Side-chain swaps in a minibinder against a Curtobacterium protein

The target is an Ig-like domain-containing protein from Curtobacterium.

Target sequence: MNSDIGTYTKHEMINKTSKSGHGSQKLTYCVVARDNATCSVAKTTTATRSIAVDLGFSRAEVAGKLNVSASNSVSVQVSCTSPKLKKGEHWTAYPTGKTYSYKLRSTTYRDTGVVISGPTTSKTLKAFSPDGGIYCQ

Starting binder sequence: HQHQDESPAARERRVARENRFADEAARAAQQRFEELAAANGDGDDDELMDRIMRSFDELFAQISGGNMTEADVQQQIANIRNQ

Modelled complex:
Amino acid sequence: MNSDIGTYTKHEMINKTSKSGHGSQKLTYCVVARDNATCSVAKTTTATRSIAVDLGFSRAEVAGKLNVSASNSVSVQVSCTSPKLKKGEHWTAYPTGKTYSYKLRSTTYRDTGVVISGPTTSKTLKAFSPDGGIYCQ
Amino acid sequence: HQHQDESPAARERRVARENRFADEAARAAQQRFEELAAANGDGDDDELMDRIMRSFDELFAQISGGNMTEADVQQQIANIRNQ
Repeated sequence: MNSDIGTYTKHEMINKTSKSGHGSQKLTYCVVARDNATCSVAKTTTATRSIAVDLGFSRAEVAGKLNVSASNSVSVQVSCTSPKLKKGEHWTAYPTGKTYSYKLRSTTYRDTGVVISGPTTSKTLKAFSPDGGIYCQ
Repeated sequence: HQHQDESPAARERRVARENRFADEAARAAQQRFEELAAANGDGDDDELMDRIMRSFDELFAQISGGNMTEADVQQQIANIRNQ
């Protein structure tokens, strides 16, 4: 209680990197029943935006530092057809977007600027922000 | 392998039966995957989805082995859905 009077906490994101690619969420798939056949997937679904948080950061705060929406998902219209495959092989749809890697750091100060707690740094955290596209393989 | 002395007519019946089973398995696999994907989008069930996919891969291999009855196929589909 009294330790909070005249203090403030600084929240930082460090070691941020990003990469375009696809997420690991399997949106849908199909399986061929014959050698040298194709299969198709067509579905409207949602791709999840995942944003890891730690050290008392909020999802919205981390989303802001990543410059991404804080919304939980993006609508995706999946439509793709496989190349010719062998019996029993699959064709799977994944969301495209950006993956992020970052750490969060928290430091508590007195109003005078003296550090009274921290800095504490999180483990490496991950986020994936779908862009509404798909990747099939 | 086990089809060496098979007549042309017997081969045709066997292939037709195996194709029907493969069609059933493919439909069941897609349906089950879509059910799981719709129920959970946050990835907590990724391991279950992978197990389901592997179980259907095994079923396709068994169908191609040529020794399954229709009852066997239906039982395996049911087993996979209940795991």

All structures and binding outcomes described here are computed predictions, not measurements.

The first design applies A26L + F60L to the starting binder, our initial working design. Binder A26, in helix 1, rests on target V31, while F60, in helix 2, covers target V31 and G88. Following these swaps, the target is predicted to be bound far more weakly, so both are dropped. No reliable pose emerges. Leucine may crowd position 26 or fail to replace the broad ring at 60.

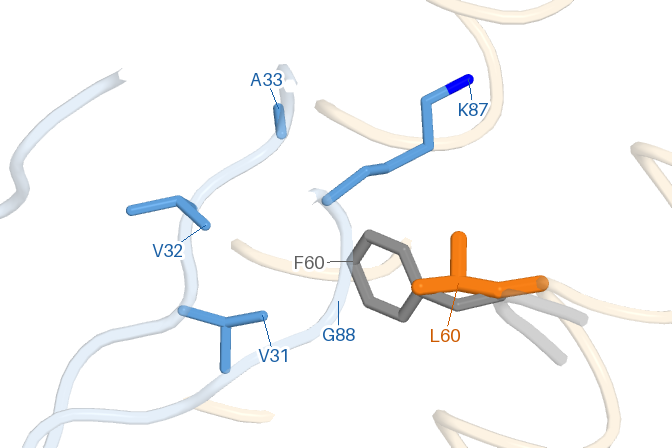
F60L overlaid on the earlier pose near target V31, K87 and G88, with the old side chain gray, the new orange and target residues blue. These views use one predicted model apiece and draw its polar contacts as dashes; the text counts only contacts that most of the models share.

S64G removes a helix 2 serine that grazes target K87. Predicted engagement is comparable, and the working design stands. Glycine has no lasting contact, though contacts appear elsewhere with target L27, Y29 and K87. The serine probably contributes little.

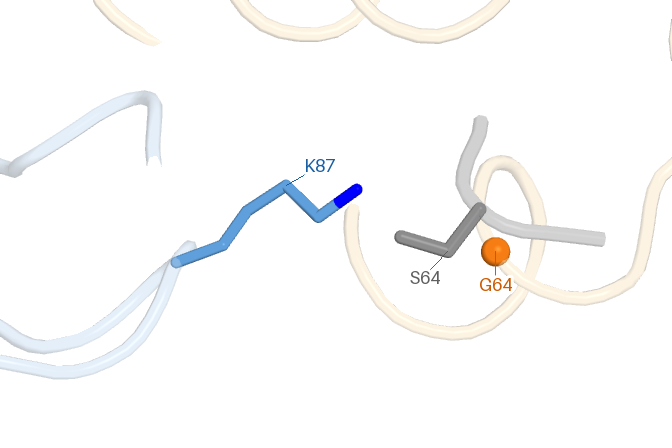
S64G beside target K87.

D23Q + D42E changes a helix 1 aspartate that forms a salt bridge with target R34, plus a loop residue with no stable contact. The modelled binder is likely looser and is set aside. Its placement becomes uncertain, plausibly because neutral glutamine cannot replace the charge pairing with arginine.

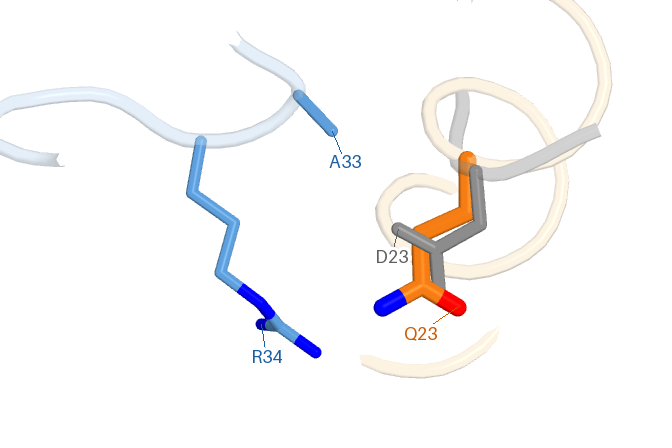
D23Q beside target A33 and R34.

F33M + M53P alters both contacting helices. Binder F33 lies against target K26, T28 and Y29, and binder M53 against target K26, Y29 and H90. The prediction amounts to a large setback, and neither swap is kept. No clear pose remains. Proline tends to break helices, making it a suspect, but this pair cannot separate the two effects.

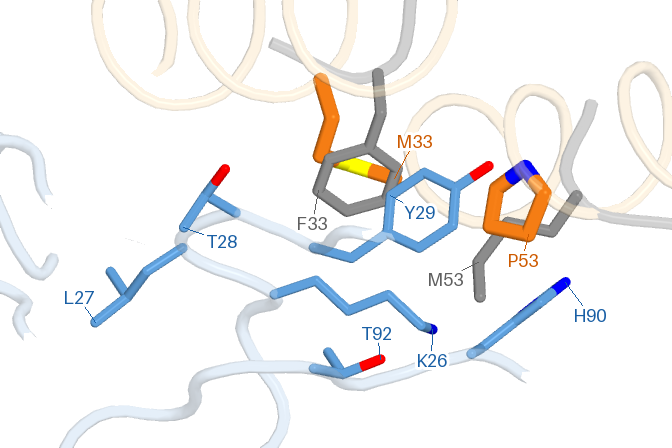
F33M + M53P near target K26, T28, Y29 and H90.

F60K puts lysine in place of the ring covering target V31 and G88. Applied to the working design, it strongly disfavors predicted binding, so F60 stays. The binder has no dependable placement, suggesting that a flexible, charged chain is a poor cover for valine and the exposed backbone at glycine.

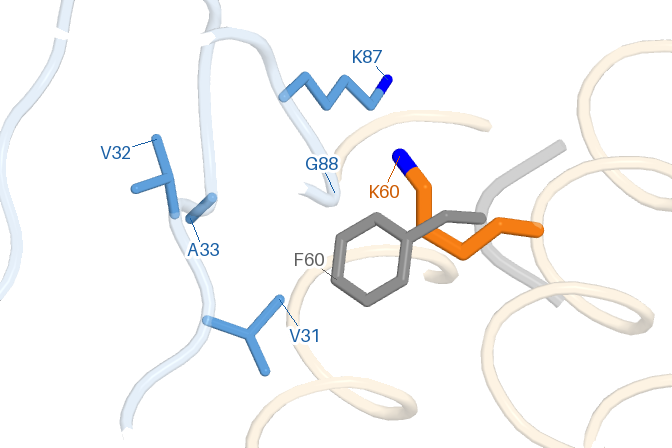
F60K near target V31, K87 and G88.

N19Q + S64D lengthens a helix 1 residue resting on target R34 and adds an acid where serine grazes target K87. Against the working design, the computed result is equivalent, and neither is adopted. Binder Q19 still meets target R34 and hydrogen bonds to the backbone of target A33, while binder D64 forms a salt bridge with target K87. Such polar bonds may only repay the cost of displacing water.

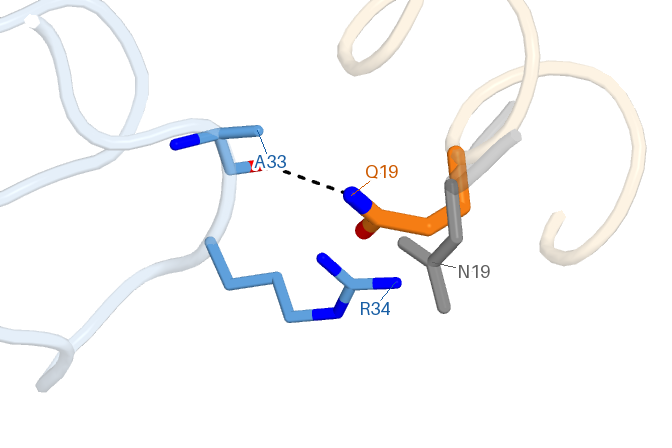
N19Q beside target A33 and R34.

D23N + D42Q replaces the partner of target R34 and the noncontacting loop aspartate with amides. After these swaps, the target is expected to be held much less well, and both are discarded. No trustworthy pose forms. Asparagine preserves size but not charge, again pointing to the salt bridge, although the loop swap could contribute.

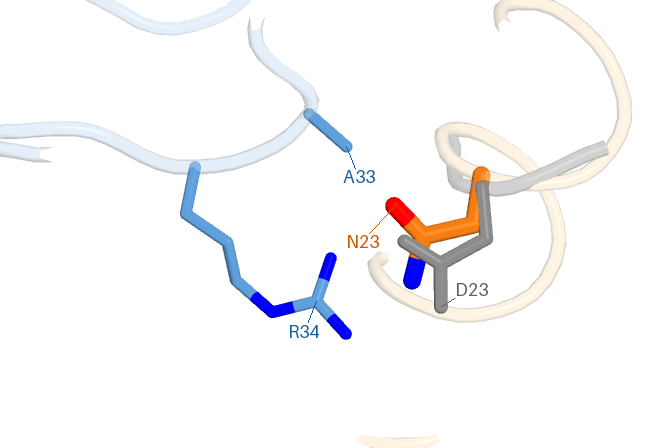
D23N overlaid on the earlier pose near target A33 and R34.

F21Q replaces a helix 1 ring that has no lasting target contact. The effect on modelled engagement is negligible, and the working design is unchanged. Glutamine finds no partner either, so this position appears to lie outside the binding face.

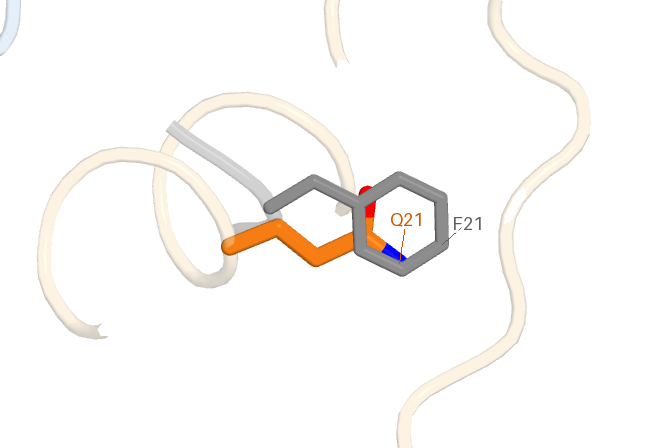
F21Q, with no target residue close enough to draw.

F33E + E34D puts an acid in place of the ring on target K26, T28 and Y29. It also shortens binder E34, which hydrogen bonds to target T28 and touches target K43. The binder is predicted to be far looser and is dropped. Its pose is unresolved. Lost nonpolar packing at 33, shorter reach at 34, or both could be responsible.

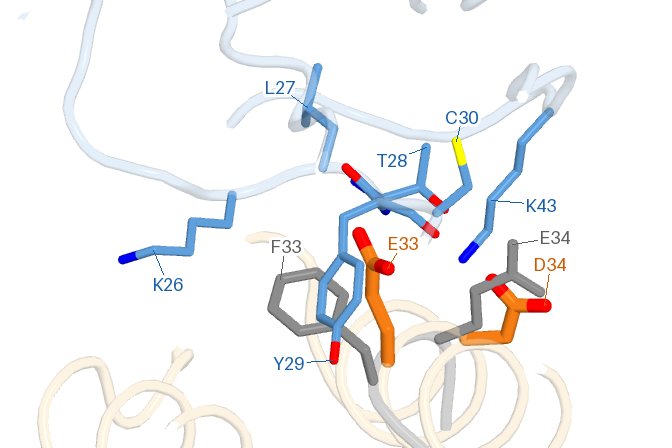
F33E + E34D overlaid on the earlier pose near target K26, T28, Y29 and K43.

F33L + M53A shrinks two binder side chains that share target K26 and Y29. Overall, this is a major predicted setback, and neither is retained. No convincing complex forms. Alanine probably leaves a gap where methionine reaches target Y29 and H90, though leucine's share is unknown.

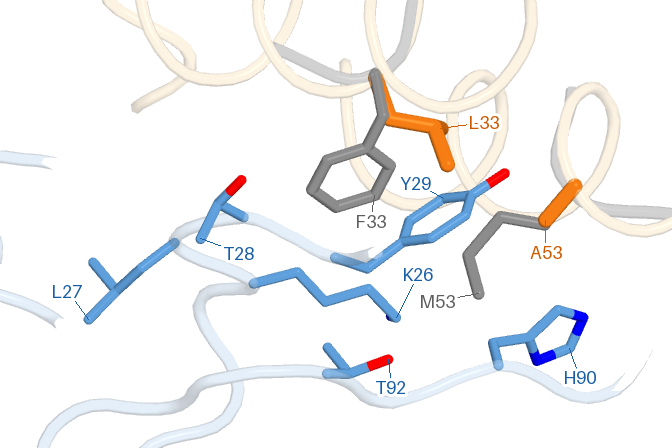
F33L + M53A overlaid on the earlier pose near target K26, Y29 and H90.

F60H + S64M changes the ring over target V31 and G88 and the serine near target K87. In the working design, the pair heavily disfavors computed binding and is rejected. The pose is uncertain. Histidine is smaller and more polar than phenylalanine, so this result, like those with leucine and lysine, fits a need for a large nonpolar ring.

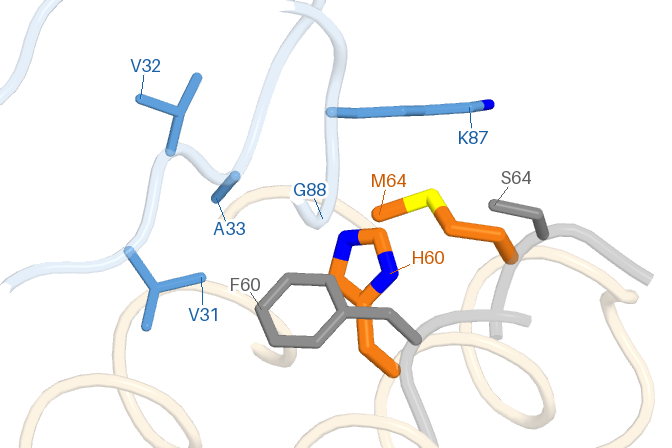
F60H + S64M near target V31, K87 and G88.

D23Q + A29P removes the charge facing target R34 and replaces a helix 1 alanine that brushes target Y29 and V31. Relative to the working design, the prediction is far worse, so both are abandoned. No reliable placement is found. Proline may distort the helix, compounding the loss of the salt bridge.

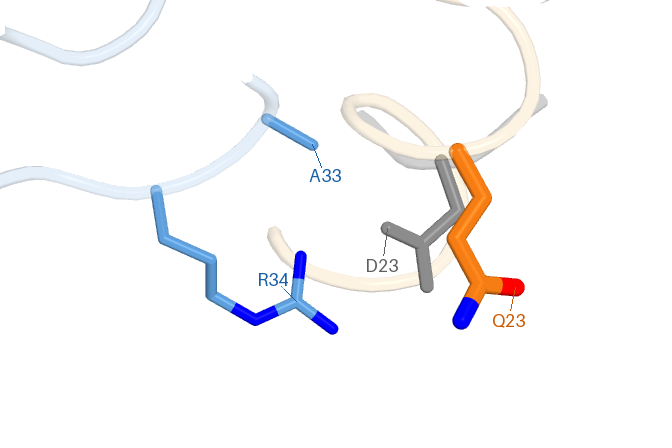
D23Q overlaid on the earlier pose near target A33 and R34.

D50Y replaces the helix 2 aspartate that pairs with target K26. With this swap, the target is predicted to be bound much more weakly, so D50 stays. The binder has no settled pose. Tyrosine cannot supply the salt bridge, and its bulk may also be hard to accommodate.

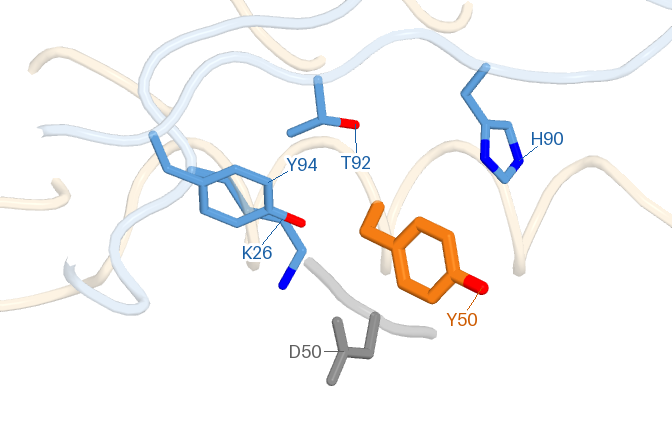
D50Y overlaid on the earlier pose near target K26, H90, T92 and Y94.

Q2H + V73L changes the binder's N-terminal loop and helix 3, at positions without stable target contacts. Predicted engagement improves, and this becomes the working design. Neither new residue holds the target, although binder F60 now also meets target K87. The contacts do not readily explain the gain.

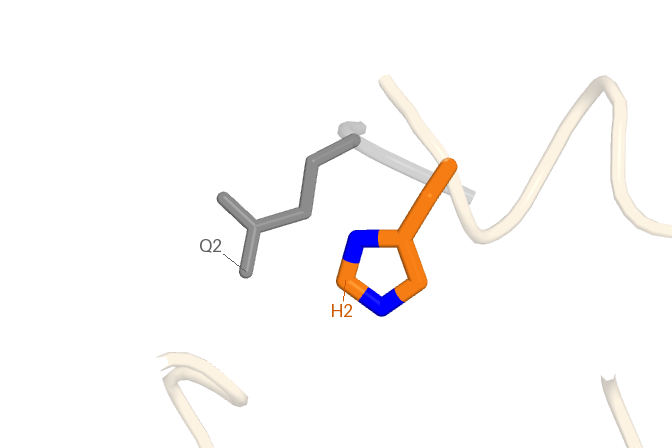
Q2H, with no target residue close enough to draw.

A37M + G41E enlarges a helix 1 alanine that skims target L27 and a loop glycine that skims target T48. The modelled binder is likely tighter, and both swaps join the working design. Binder M37 settles against target T28, while E41 remains marginal. Binder Q30 gains contact with target Y29, but binder A26 and F33 lose target V31 and T28, respectively. Methionine's reach may explain the gain, though it is not tested alone.

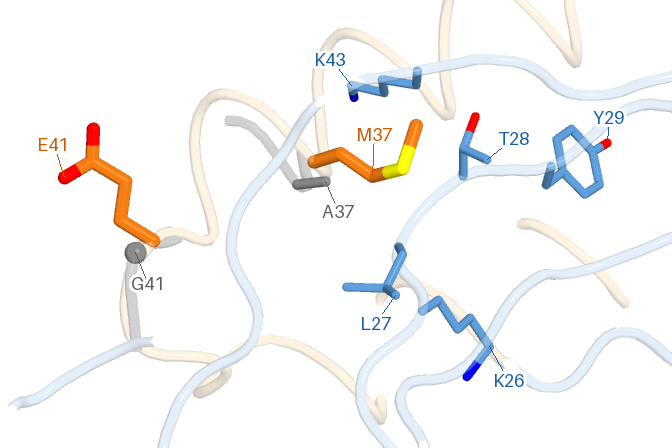
A37M + G41E, shown with target K26, L27, T28 and Y29.

A22E introduces an acid where a helix 1 alanine sits against target A33 and K87. The predicted result is a large setback, so A22 stays. Yet the glutamate keeps contact with target A33 and forms salt bridges with target R34 and K87. These contacts do not explain the loss; perhaps confining a larger, charged group here costs more than the bridges return.

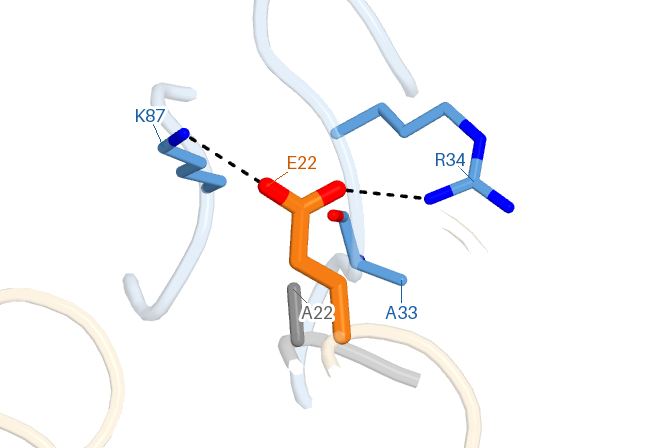
A22E among target A33, R34 and K87.

F33M, now on its own, replaces the ring lying on target K26 and Y29. Applied to the working design, it strongly favors predicted binding and is carried forward. Binder M33 keeps both contacts, and M37, one turn along the helix, now reaches the same two residues. Flexible methionine may leave its neighbor room to pack. This casts more suspicion on proline in F33M + M53P, although that design also lacks M37.

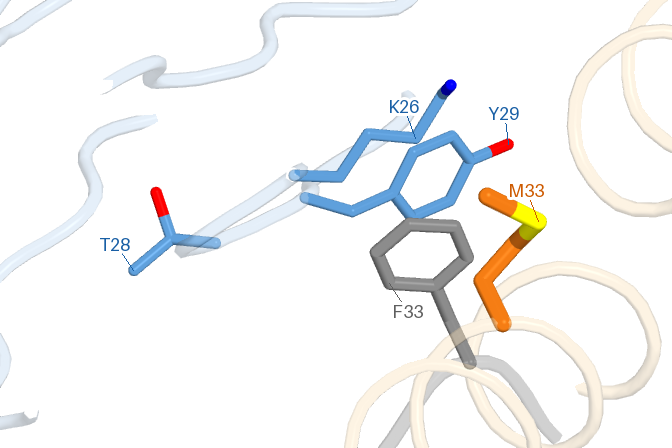
F33M beside target K26, T28 and Y29.

D5G removes a binder loop side chain with no persistent target contact. Compared with the working design, computed binding is about equal, and the swap is left out. Glycine makes no stable contact either, suggesting that this position matters little.

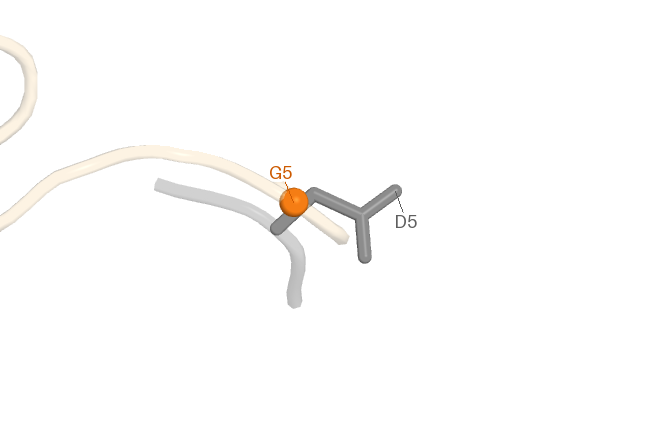
D5G, with no target residue close enough to draw.

The best design carries Q2H + F33M + A37M + G41E + V73L. It has a confidently modelled interface and is predicted to bind far better than the starting binder.

Final binder sequence: HHHQDESPAARERRVARENRFADEAARAAQQRMEELMAANEDGDDDELMDRIMRSFDELFAQISGGNMTEADLQQQIANIRNQ

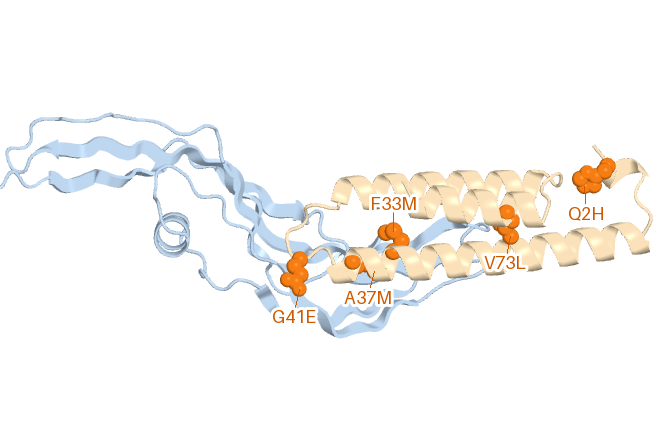
The final complex, with the target pale blue, the binder pale orange and side chains that differ from the start as orange spheres.

The predictions favor a binder that lays nonpolar side chains from two helices across the target's strands. Methionines at binder positions 33, 37 and 53 gather around target K26 and Y29, and binder M49 also meets that lysine. Position 60 favors phenylalanine over target V31, K87 and G88, as every design replacing it fares far worse.

Around this packing, the predictions favor aspartates at binder positions 23 and 50, paired with target R34 and K26, and a small residue at binder position 22. Binder N19, Q30, D46 and D57 add modelled hydrogen bonds with target R34, Y29, S24 and H90, respectively, though none is tested alone. The results argue against neutralizing either salt bridge, putting charge at 22 or 60, and probably shrinking M53 or placing proline in the contacting helices. Extra salt bridges are no guarantee of better predicted binding.